# A nanobody against shikimate kinase

The starting design is a 119-residue nanobody that sits against a mostly helical face of its target, shikimate kinase. Structures and outcomes alike are computed, with no assay behind them.

Target: MTVEAGTNVTLIGMPGSGKSTIGVVLAKRINRQFVDTDLVIQTSQQRTLQQIMDVDGFDRFCQIEEEAVLSLAVDYHVIATGGSVCYGPDGMAHLQKLGRIVFLKTSLATLEQRLSDMATRGIALKPGQSLEQLLHERNALYEKYAQITIECDGLNVERICERIEAALS

Starting nanobody: EVKLVESGGGLVQPGGSLRLSCAASGFTFSLGRLGWYRQTPGKQRDLVADIALLDTTNYGDSVKGRFTISRDNTKNTVYLQMNSLKPEDTAVYYCARIRGYRPSAKIYWGQGTQVTVSS

Predicted starting complex, target first:
Amino acid sequence: MTVEAGTNVTLIGMPGSGKSTIGVVLAKRINRQFVDTDLVIQTSQQRTLQQIMDVDGFDRFCQIEEEAVLSLAVDYHVIATGGSVCYGPDGMAHLQKLGRIVFLKTSLATLEQRLSDMATRGIALKPGQSLEQLLHERNALYEKYAQITIECDGLNVERICERIEAALS
Amino acid sequence: EVKLVESGGGLVQPGGSLRLSCAASGFTFSLGRLGWYRQTPGKQRDLVADIALLDTTNYGDSVKGRFTISRDNTKNTVYLQMNSLKPEDTAVYYCARIRGYRPSAKIYWGQGTQVTVSS
Repeated sequence: MTVEAGTNVTLIGMPGSGKSTIGVVLAKRINRQFVDTDLVIQTSQQRTLQQIMDVDGFDRFCQIEEEAVLSLAVDYHVIATGGSVCYGPDGMAHLQKLGRIVFLKTSLATLEQRLSDMATRGIALKPGQSLEQLLHERNALYEKYAQITIECDGLNVERICERIEAALS
Repeated sequence: EVKLVESGGGLVQPGGSLRLSCAASGFTFSLGRLGWYRQTPGKQRDLVADIALLDTTNYGDSVKGRFTISRDNTKNTVYLQMNSLKPEDTAVYYCARIRGYRPSAKIYWGQGTQVTVSS
């Protein structure tokens, strides 16, 4: 085992970057448990992320998301997170103490191809905001918090996991 | 506004049991990290038990095997079942909401409830 201080690996990145799919495969490859904070939020609230945003608003959703993150006290997990996790600085500091943060960087073109159900993933665009503008805004935050960045375009899940494992060692 | 209201403290004989309750509000309870701390006069508050996301539990060494933390998300209530009580368990017990990773975690406190273990 080559994971250092903090025994977890957290995946961050845009919706459509494959965090949950890559996370499950990575967890199997490095003999770890898996948790997806989006699923924990949804099952706890008995609502989809989009329903939470529609009823409670985006700012309140980010508070709910940060609370879930701040409540994590797990070891030897791969943690997949929502795309808006980067807006919670206390939550991000907590994830950094839990282990290594990996940014799964994905181009706009790839994201556009993958995001057929964007509303059900709880993506909130500001009035007049494009996906490109959101990507630019969030990539700055993801790069700020991540210790490891993986350029995912053109790579399948297996190749991405190999690169993550190499960077962890 | 975070509110934590403890109940269930009292006087009990050594070897006895008590169940503490803490009613909580002002945050998304089911996603929160909750705990119990205790304090004797002149000392800092020590962690007794906490319950985190996915109901992961942690216990202080002196209470492990005797105390059980649990919660009921439908009642926004966290519990501490204390069995096989000893005189050294005498303390004020505080319900806590824990945000973050120790030692820099922000902790919200209840008012406390007295537990006295005496013959």

Numbering runs sequentially along each chain, not by an antibody scheme. In the nanobody's CDR1, Thr28 hydrogen-bonds to target Arg60 and Ser30 to target Ser44, while the backbones of Leu31 and Arg33 bond to target Ser71. CDR2 lays Leu53 and Leu54 on a largely hydrophobic patch. In CDR3, Arg97 and Arg99 pair with acidic side chains, and Tyr101 rests on a helix.

## Y101Q

Would one anticipate the Y101Q variant to bind less well than the starting design? No, better binding is predicted.

Tyr101 lies against target His94, Lys97 and Leu98, which the smaller, polar glutamine only grazes. Meanwhile, binder Leu54 gains contact with target Val40. Removing the ring may let the nanobody settle better. This variant becomes the template, the best design so far and the base for further mutations.

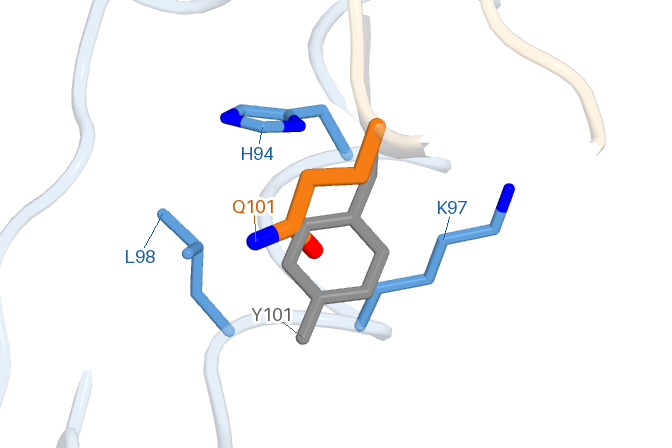
Y101Q, with the old side chain in gray, the new one in orange, and target His94, Lys97 and Leu98 in blue. These views use one predicted model apiece and draw its polar contacts as dashes; a bond that most other predictions lack is treated as absent in the text.

## S30V, G32S and L53I

Does the S30V, G32S, L53I variant show enhanced affinity over the template? No, predicted affinity is greatly diminished.

The variant cannot be placed reliably on the target. Valine lacks the hydroxyl with which Ser30 bonds to target Ser44 and Gln45, and serine enlarges Gly32. Isoleucine branches nearer the backbone than Leu53 and may fit poorly among target Val40, Ala68, Ser71 and Leu72. No single mutation can be blamed.

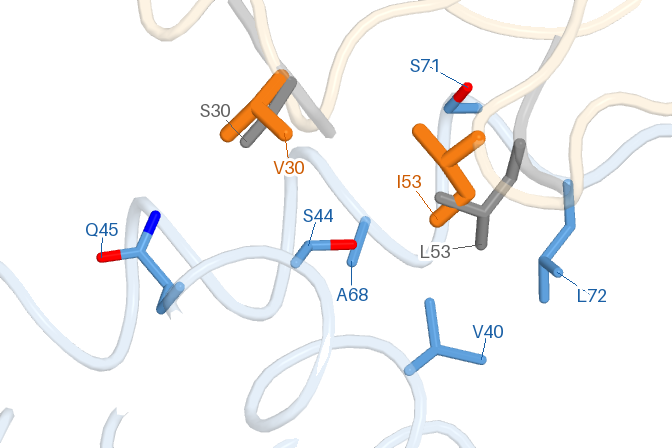
L53I and S30V near target Val40, Ser44, Gln45, Ala68, Ser71 and Leu72.

## G32D, L53N and G100A

Do G32D, L53N and G100A together reduce binding? Yes, they sharply reduce predicted binding.

No dependable binding mode emerges. Asparagine puts a polar group in Leu53's hydrophobic seat, Asp32 brings negative charge near target Glu67, and Ala100 restricts CDR3 beside target Leu70. Any of these could contribute.

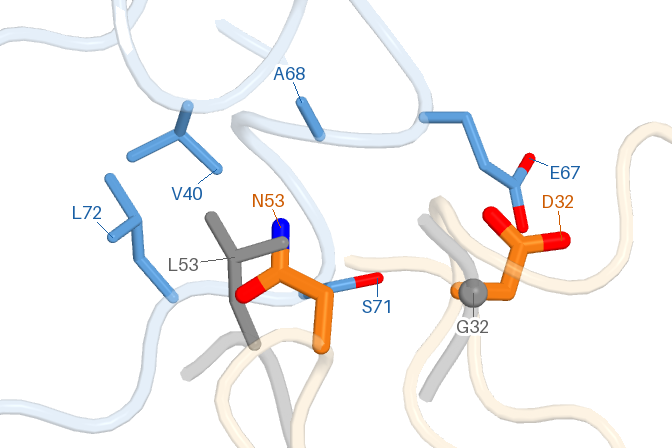
L53N and G32D, overlaid on the template's pose, with target Val40, Glu67, Ala68, Ser71 and Leu72.

## L54G

Does L54G weaken or strengthen binding? It is predicted to weaken it greatly.

In the template, Leu54 leans on target Val40; with glycine, the whole nanobody's placement becomes uncertain. Lost hydrophobic contact and a looser CDR2 are plausible causes.

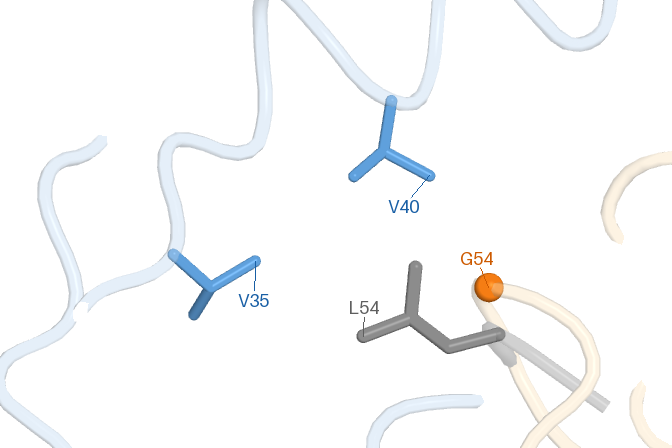
L54G beside target Val35 and Val40.

## L53Y and G100I

True or false: the L53Y, G100I variant binds less tightly than the template. True, it is modelled to bind far less tightly.

Both mutations add bulk, and no clear pose results. Tyrosine may overfill Leu53's site by target Val40 and Leu72, while Ile100 may crowd target Leu70 and His94, which glycine only skims.

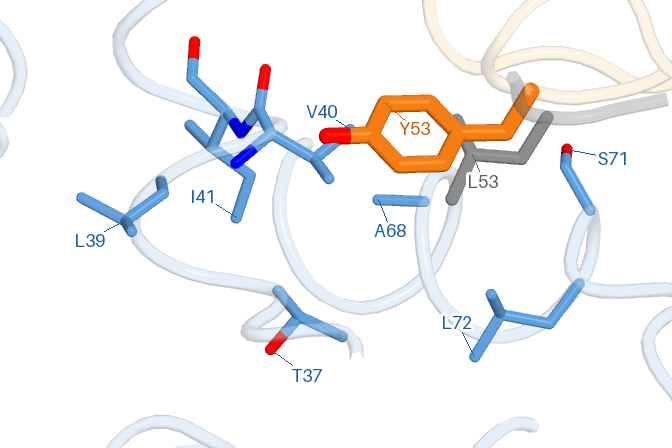
L53Y, overlaid on the template's pose, among target residues including Val40, Ala68, Ser71 and Leu72.

## G32S and T56I

Would one anticipate weaker binding with G32S and T56I? No, better binding is expected, and both enter the template.

Gly32 hardly reaches target Glu67, whereas Ser32 touches it and forms a hydrogen bond. In CDR2, Thr56 brushes target Ala73, but Ile56 makes hydrophobic contact with target Val74. Elsewhere, binder Thr28 gains a bond to target Arg60, while binder Ser30 loses target Gln45 and binder Arg99 loses target Asp90. This comparison alone cannot divide the credit.

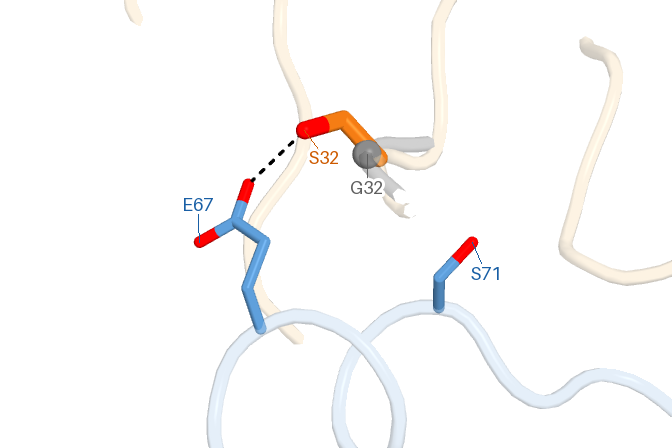
G32S beside target Glu67 and Ser71.

## T28D

Does the T28D variant show enhanced affinity? No, computed affinity falls far below the template's.

Thr28's hydrogen bond to target Arg60 becomes a salt bridge, and binder Arg99 regains target Asp90. However, binder Ser30 loses its bond to target Ser44, and binder Leu31 trades target Val40 and Ile41 for Ile64. The new charge pair may pull CDR1 out of position.

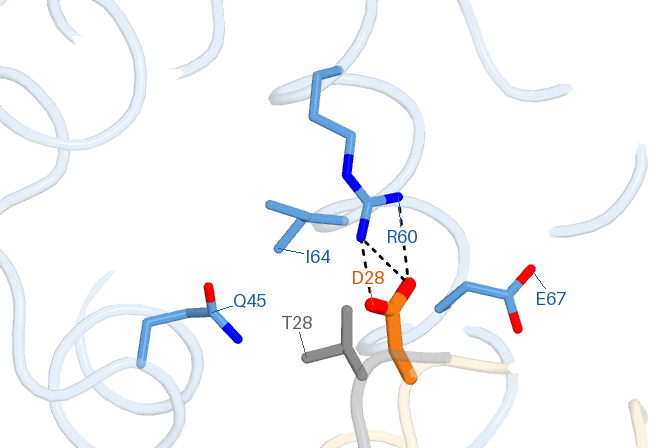
T28D with target Gln45, Arg60, Ile64 and Glu67.

## R97K and R99K

Do R97K and R99K together reduce binding? Yes, the predicted loss is large.

In the template, Arg97 forms a salt bridge with target Glu67, while Arg99 bridges target Glu66 and Glu67 and lies along Leu70. Lysines keep the charge, yet give no trustworthy pose. Arginine's longer reach and broad hydrogen-bonding head probably matter.

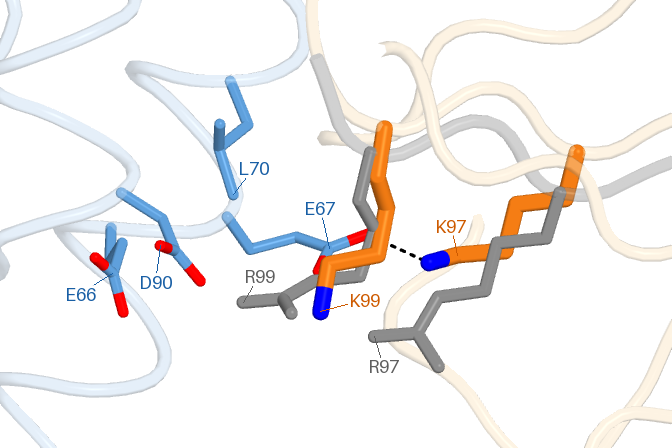
R97K and R99K with target Glu66, Glu67, Leu70 and Asp90.

## R33S, I56W and Q101L

Do R33S, I56W and Q101L weaken or strengthen binding? Together they severely weaken modelled binding.

Ser33 keeps the backbone bond to target Ser71 but loses arginine's packing there. Trp56 reaches target His77 as well as Val74, and Leu101 reaches target Met1 and Lys97 as well as His94. Yet binder Leu31 leaves target Val40 and Ile41, and binder Ser32 loses its bond to target Glu67. The added contacts apparently fail to offset a disturbed CDR1.

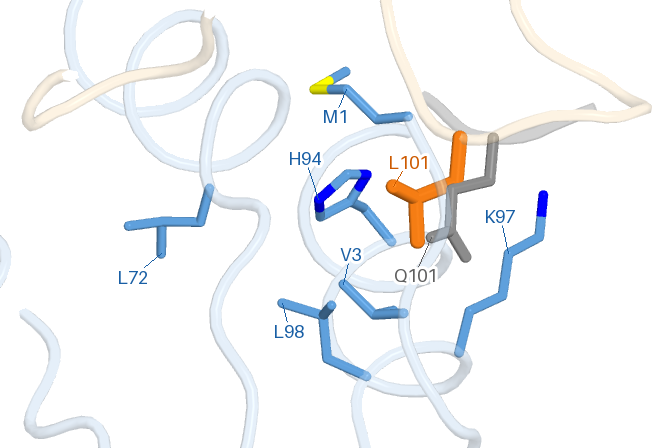
Q101L among target residues including Met1, His94, Lys97 and Leu98.

## S32G

True or false: the S32G variant binds less tightly than the template. False, predicted binding is roughly equal, and the template keeps Ser32.

Glycine gives up the bond to target Glu67, while binder Ser30 recovers target Gln45. This suggests that T56I supplies the earlier gain, although Ile56 loses its contact with target Val74 here, so that contact is an incomplete explanation.

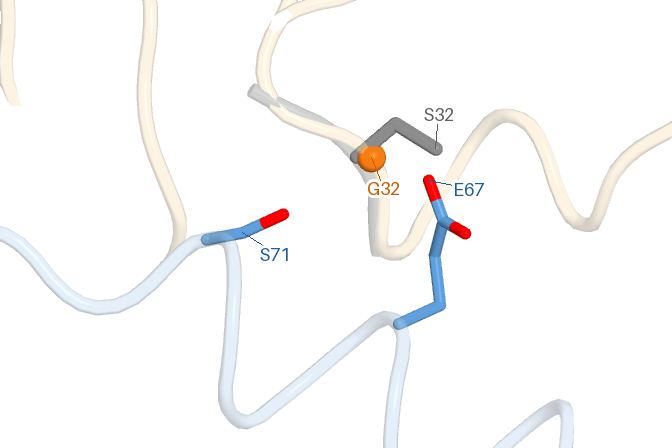
S32G beside target Glu67 and Ser71.

## L54G with Ser32 and Ile56 present

Would one anticipate L54G to impair binding in this template? Yes, much weaker binding is predicted.

Removing the leucine that touches target Val40 again leaves the pose unresolved. Binder Ser32 and Ile56 do not appear to compensate.

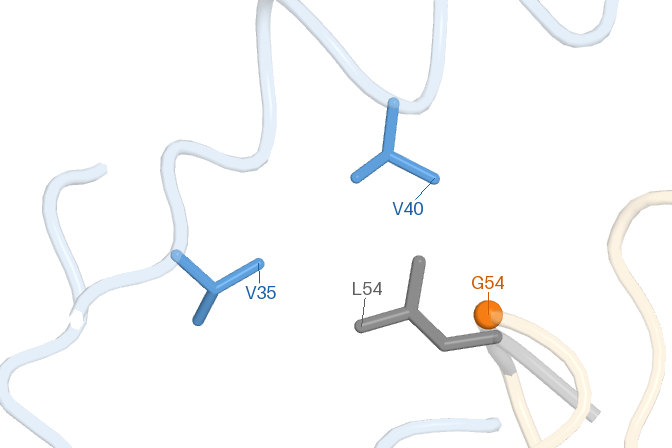
L54G near target Val35 and Val40.

## S32G, N58H and S104D

Does the S32G, N58H, S104D variant show enhanced affinity? Yes, predicted affinity is enhanced, and it becomes the template.

In CDR3, Ser104's hydrogen bond to target Lys97 gives way to a salt bridge and packing from Asp104. In CDR2, Asn58 has no consistent contact, and His58 just grazes target Ala73. Gly32 again forfeits the bond to target Glu67. Since S32G alone changes little, the new charge pair is a plausible cause, but its effect is not separated from that of N58H.

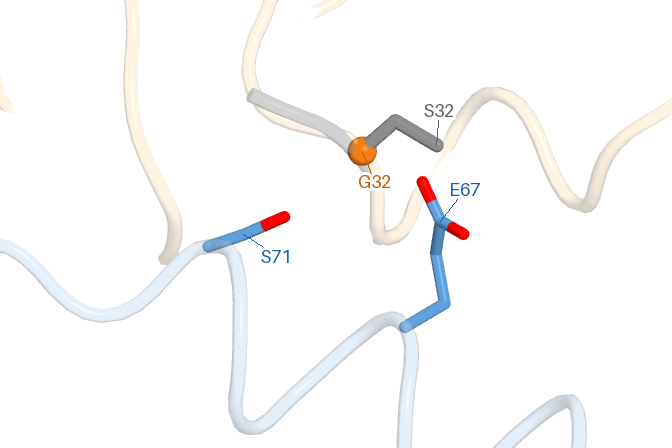
S32G with target Glu67 and Ser71.

## R97K

Does R97K alone reduce binding? Yes, it reduces computed binding.

Lys97 keeps the salt bridge to target Glu67, so the contacts do not explain the loss. Arginine may offer better geometry.

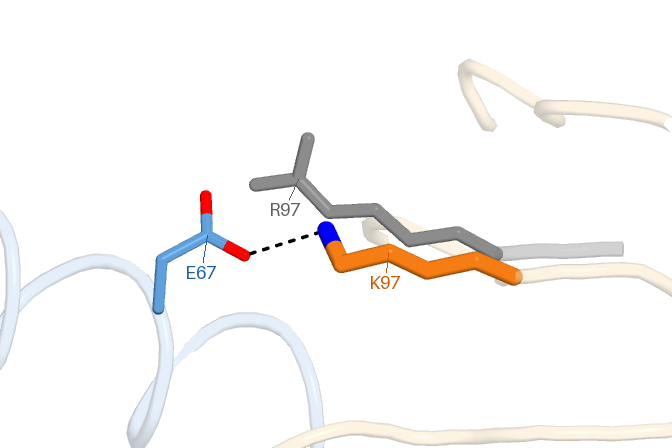
R97K beside target Glu67.

## S30D and R97Q

Do S30D and R97Q weaken or strengthen binding? They are predicted to weaken it.

Asp30 retains serine's bond to target Ser44 but not to Gln45. Neutral Gln97 loses the salt bridge to target Glu67, which now bonds to binder Thr28, and binder Arg99 loses target Glu66. Poorer charge pairing is a likely cause, though either mutation may contribute.

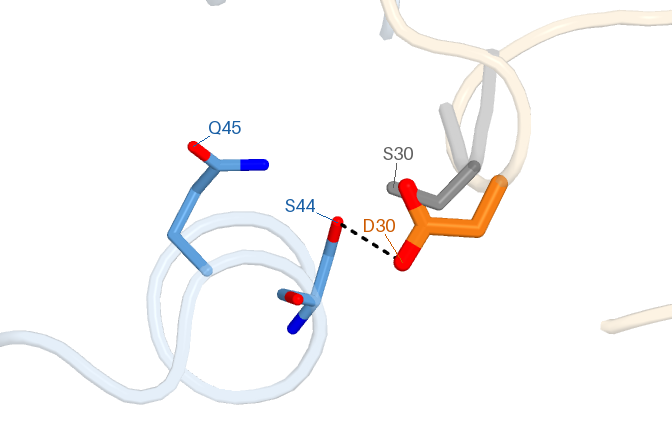
S30D beside target Ser44 and Gln45.

## T28D, S30F and G100Y

True or false: the T28D, S30F, G100Y variant binds less tightly than the template. True, far looser binding is predicted.

Its placement is unreliable. Phenylalanine cannot reproduce Ser30's side-chain hydrogen bonds, and tyrosine may disrupt the backbone bond that Gly100 now makes with target Leu70. T28D is also unfavorable alone in an earlier template.

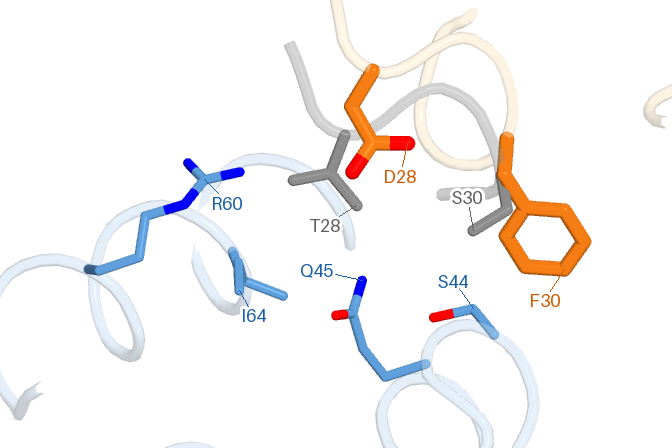
S30F and T28D with target Ser44, Gln45, Arg60 and Ile64.

## The final design

The best design is the S32G, N58H, S104D variant, predicted to bind far better than the start, with a confidently modelled interface. Its net mutations are T56I, N58H, Y101Q and S104D, since position 32 returns to glycine.

Final nanobody: EVKLVESGGGLVQPGGSLRLSCAASGFTFSLGRLGWYRQTPGKQRDLVADIALLDITHYGDSVKGRFTISRDNTKNTVYLQMNSLKPEDTAVYYCARIRGQRPDAKIYWGQGTQVTVSS

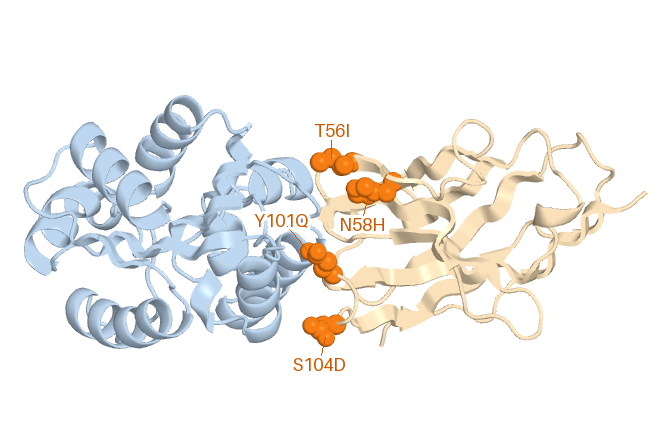
The final complex, with the target in pale blue, the nanobody in pale orange, and side chains that differ from the start as orange spheres.

## What this target wants from a binder

The predictions favor leucines at binder positions 31, 53 and 54, covering the patch around target Val40, Ile41, Ala68 and Leu72. Of these, only Leu54 is tested alone. Backbone bonds from binder Leu31, Arg33 and Leu53 to target Ser71, and from binder Gly100 to target Leu70, appear to anchor the loops.

They also favor arginines at binder positions 97 and 99, facing the acidic patch of target Glu66, Glu67 and Asp90. Elsewhere on the binder, glutamine is preferred to tyrosine at 101, and either glycine or serine suits 32. Serine at 30, isoleucine at 56 and aspartate at 104, opposite target Lys97, have less direct support.

The predictions argue against removing Leu54's side chain, replacing the arginines with lysines, or placing aspartate at 28, despite its salt bridge. Combinations that replace binder Leu53 or enlarge Gly100 also fare poorly. A new contact seems worthwhile only when it leaves the central interface well seated.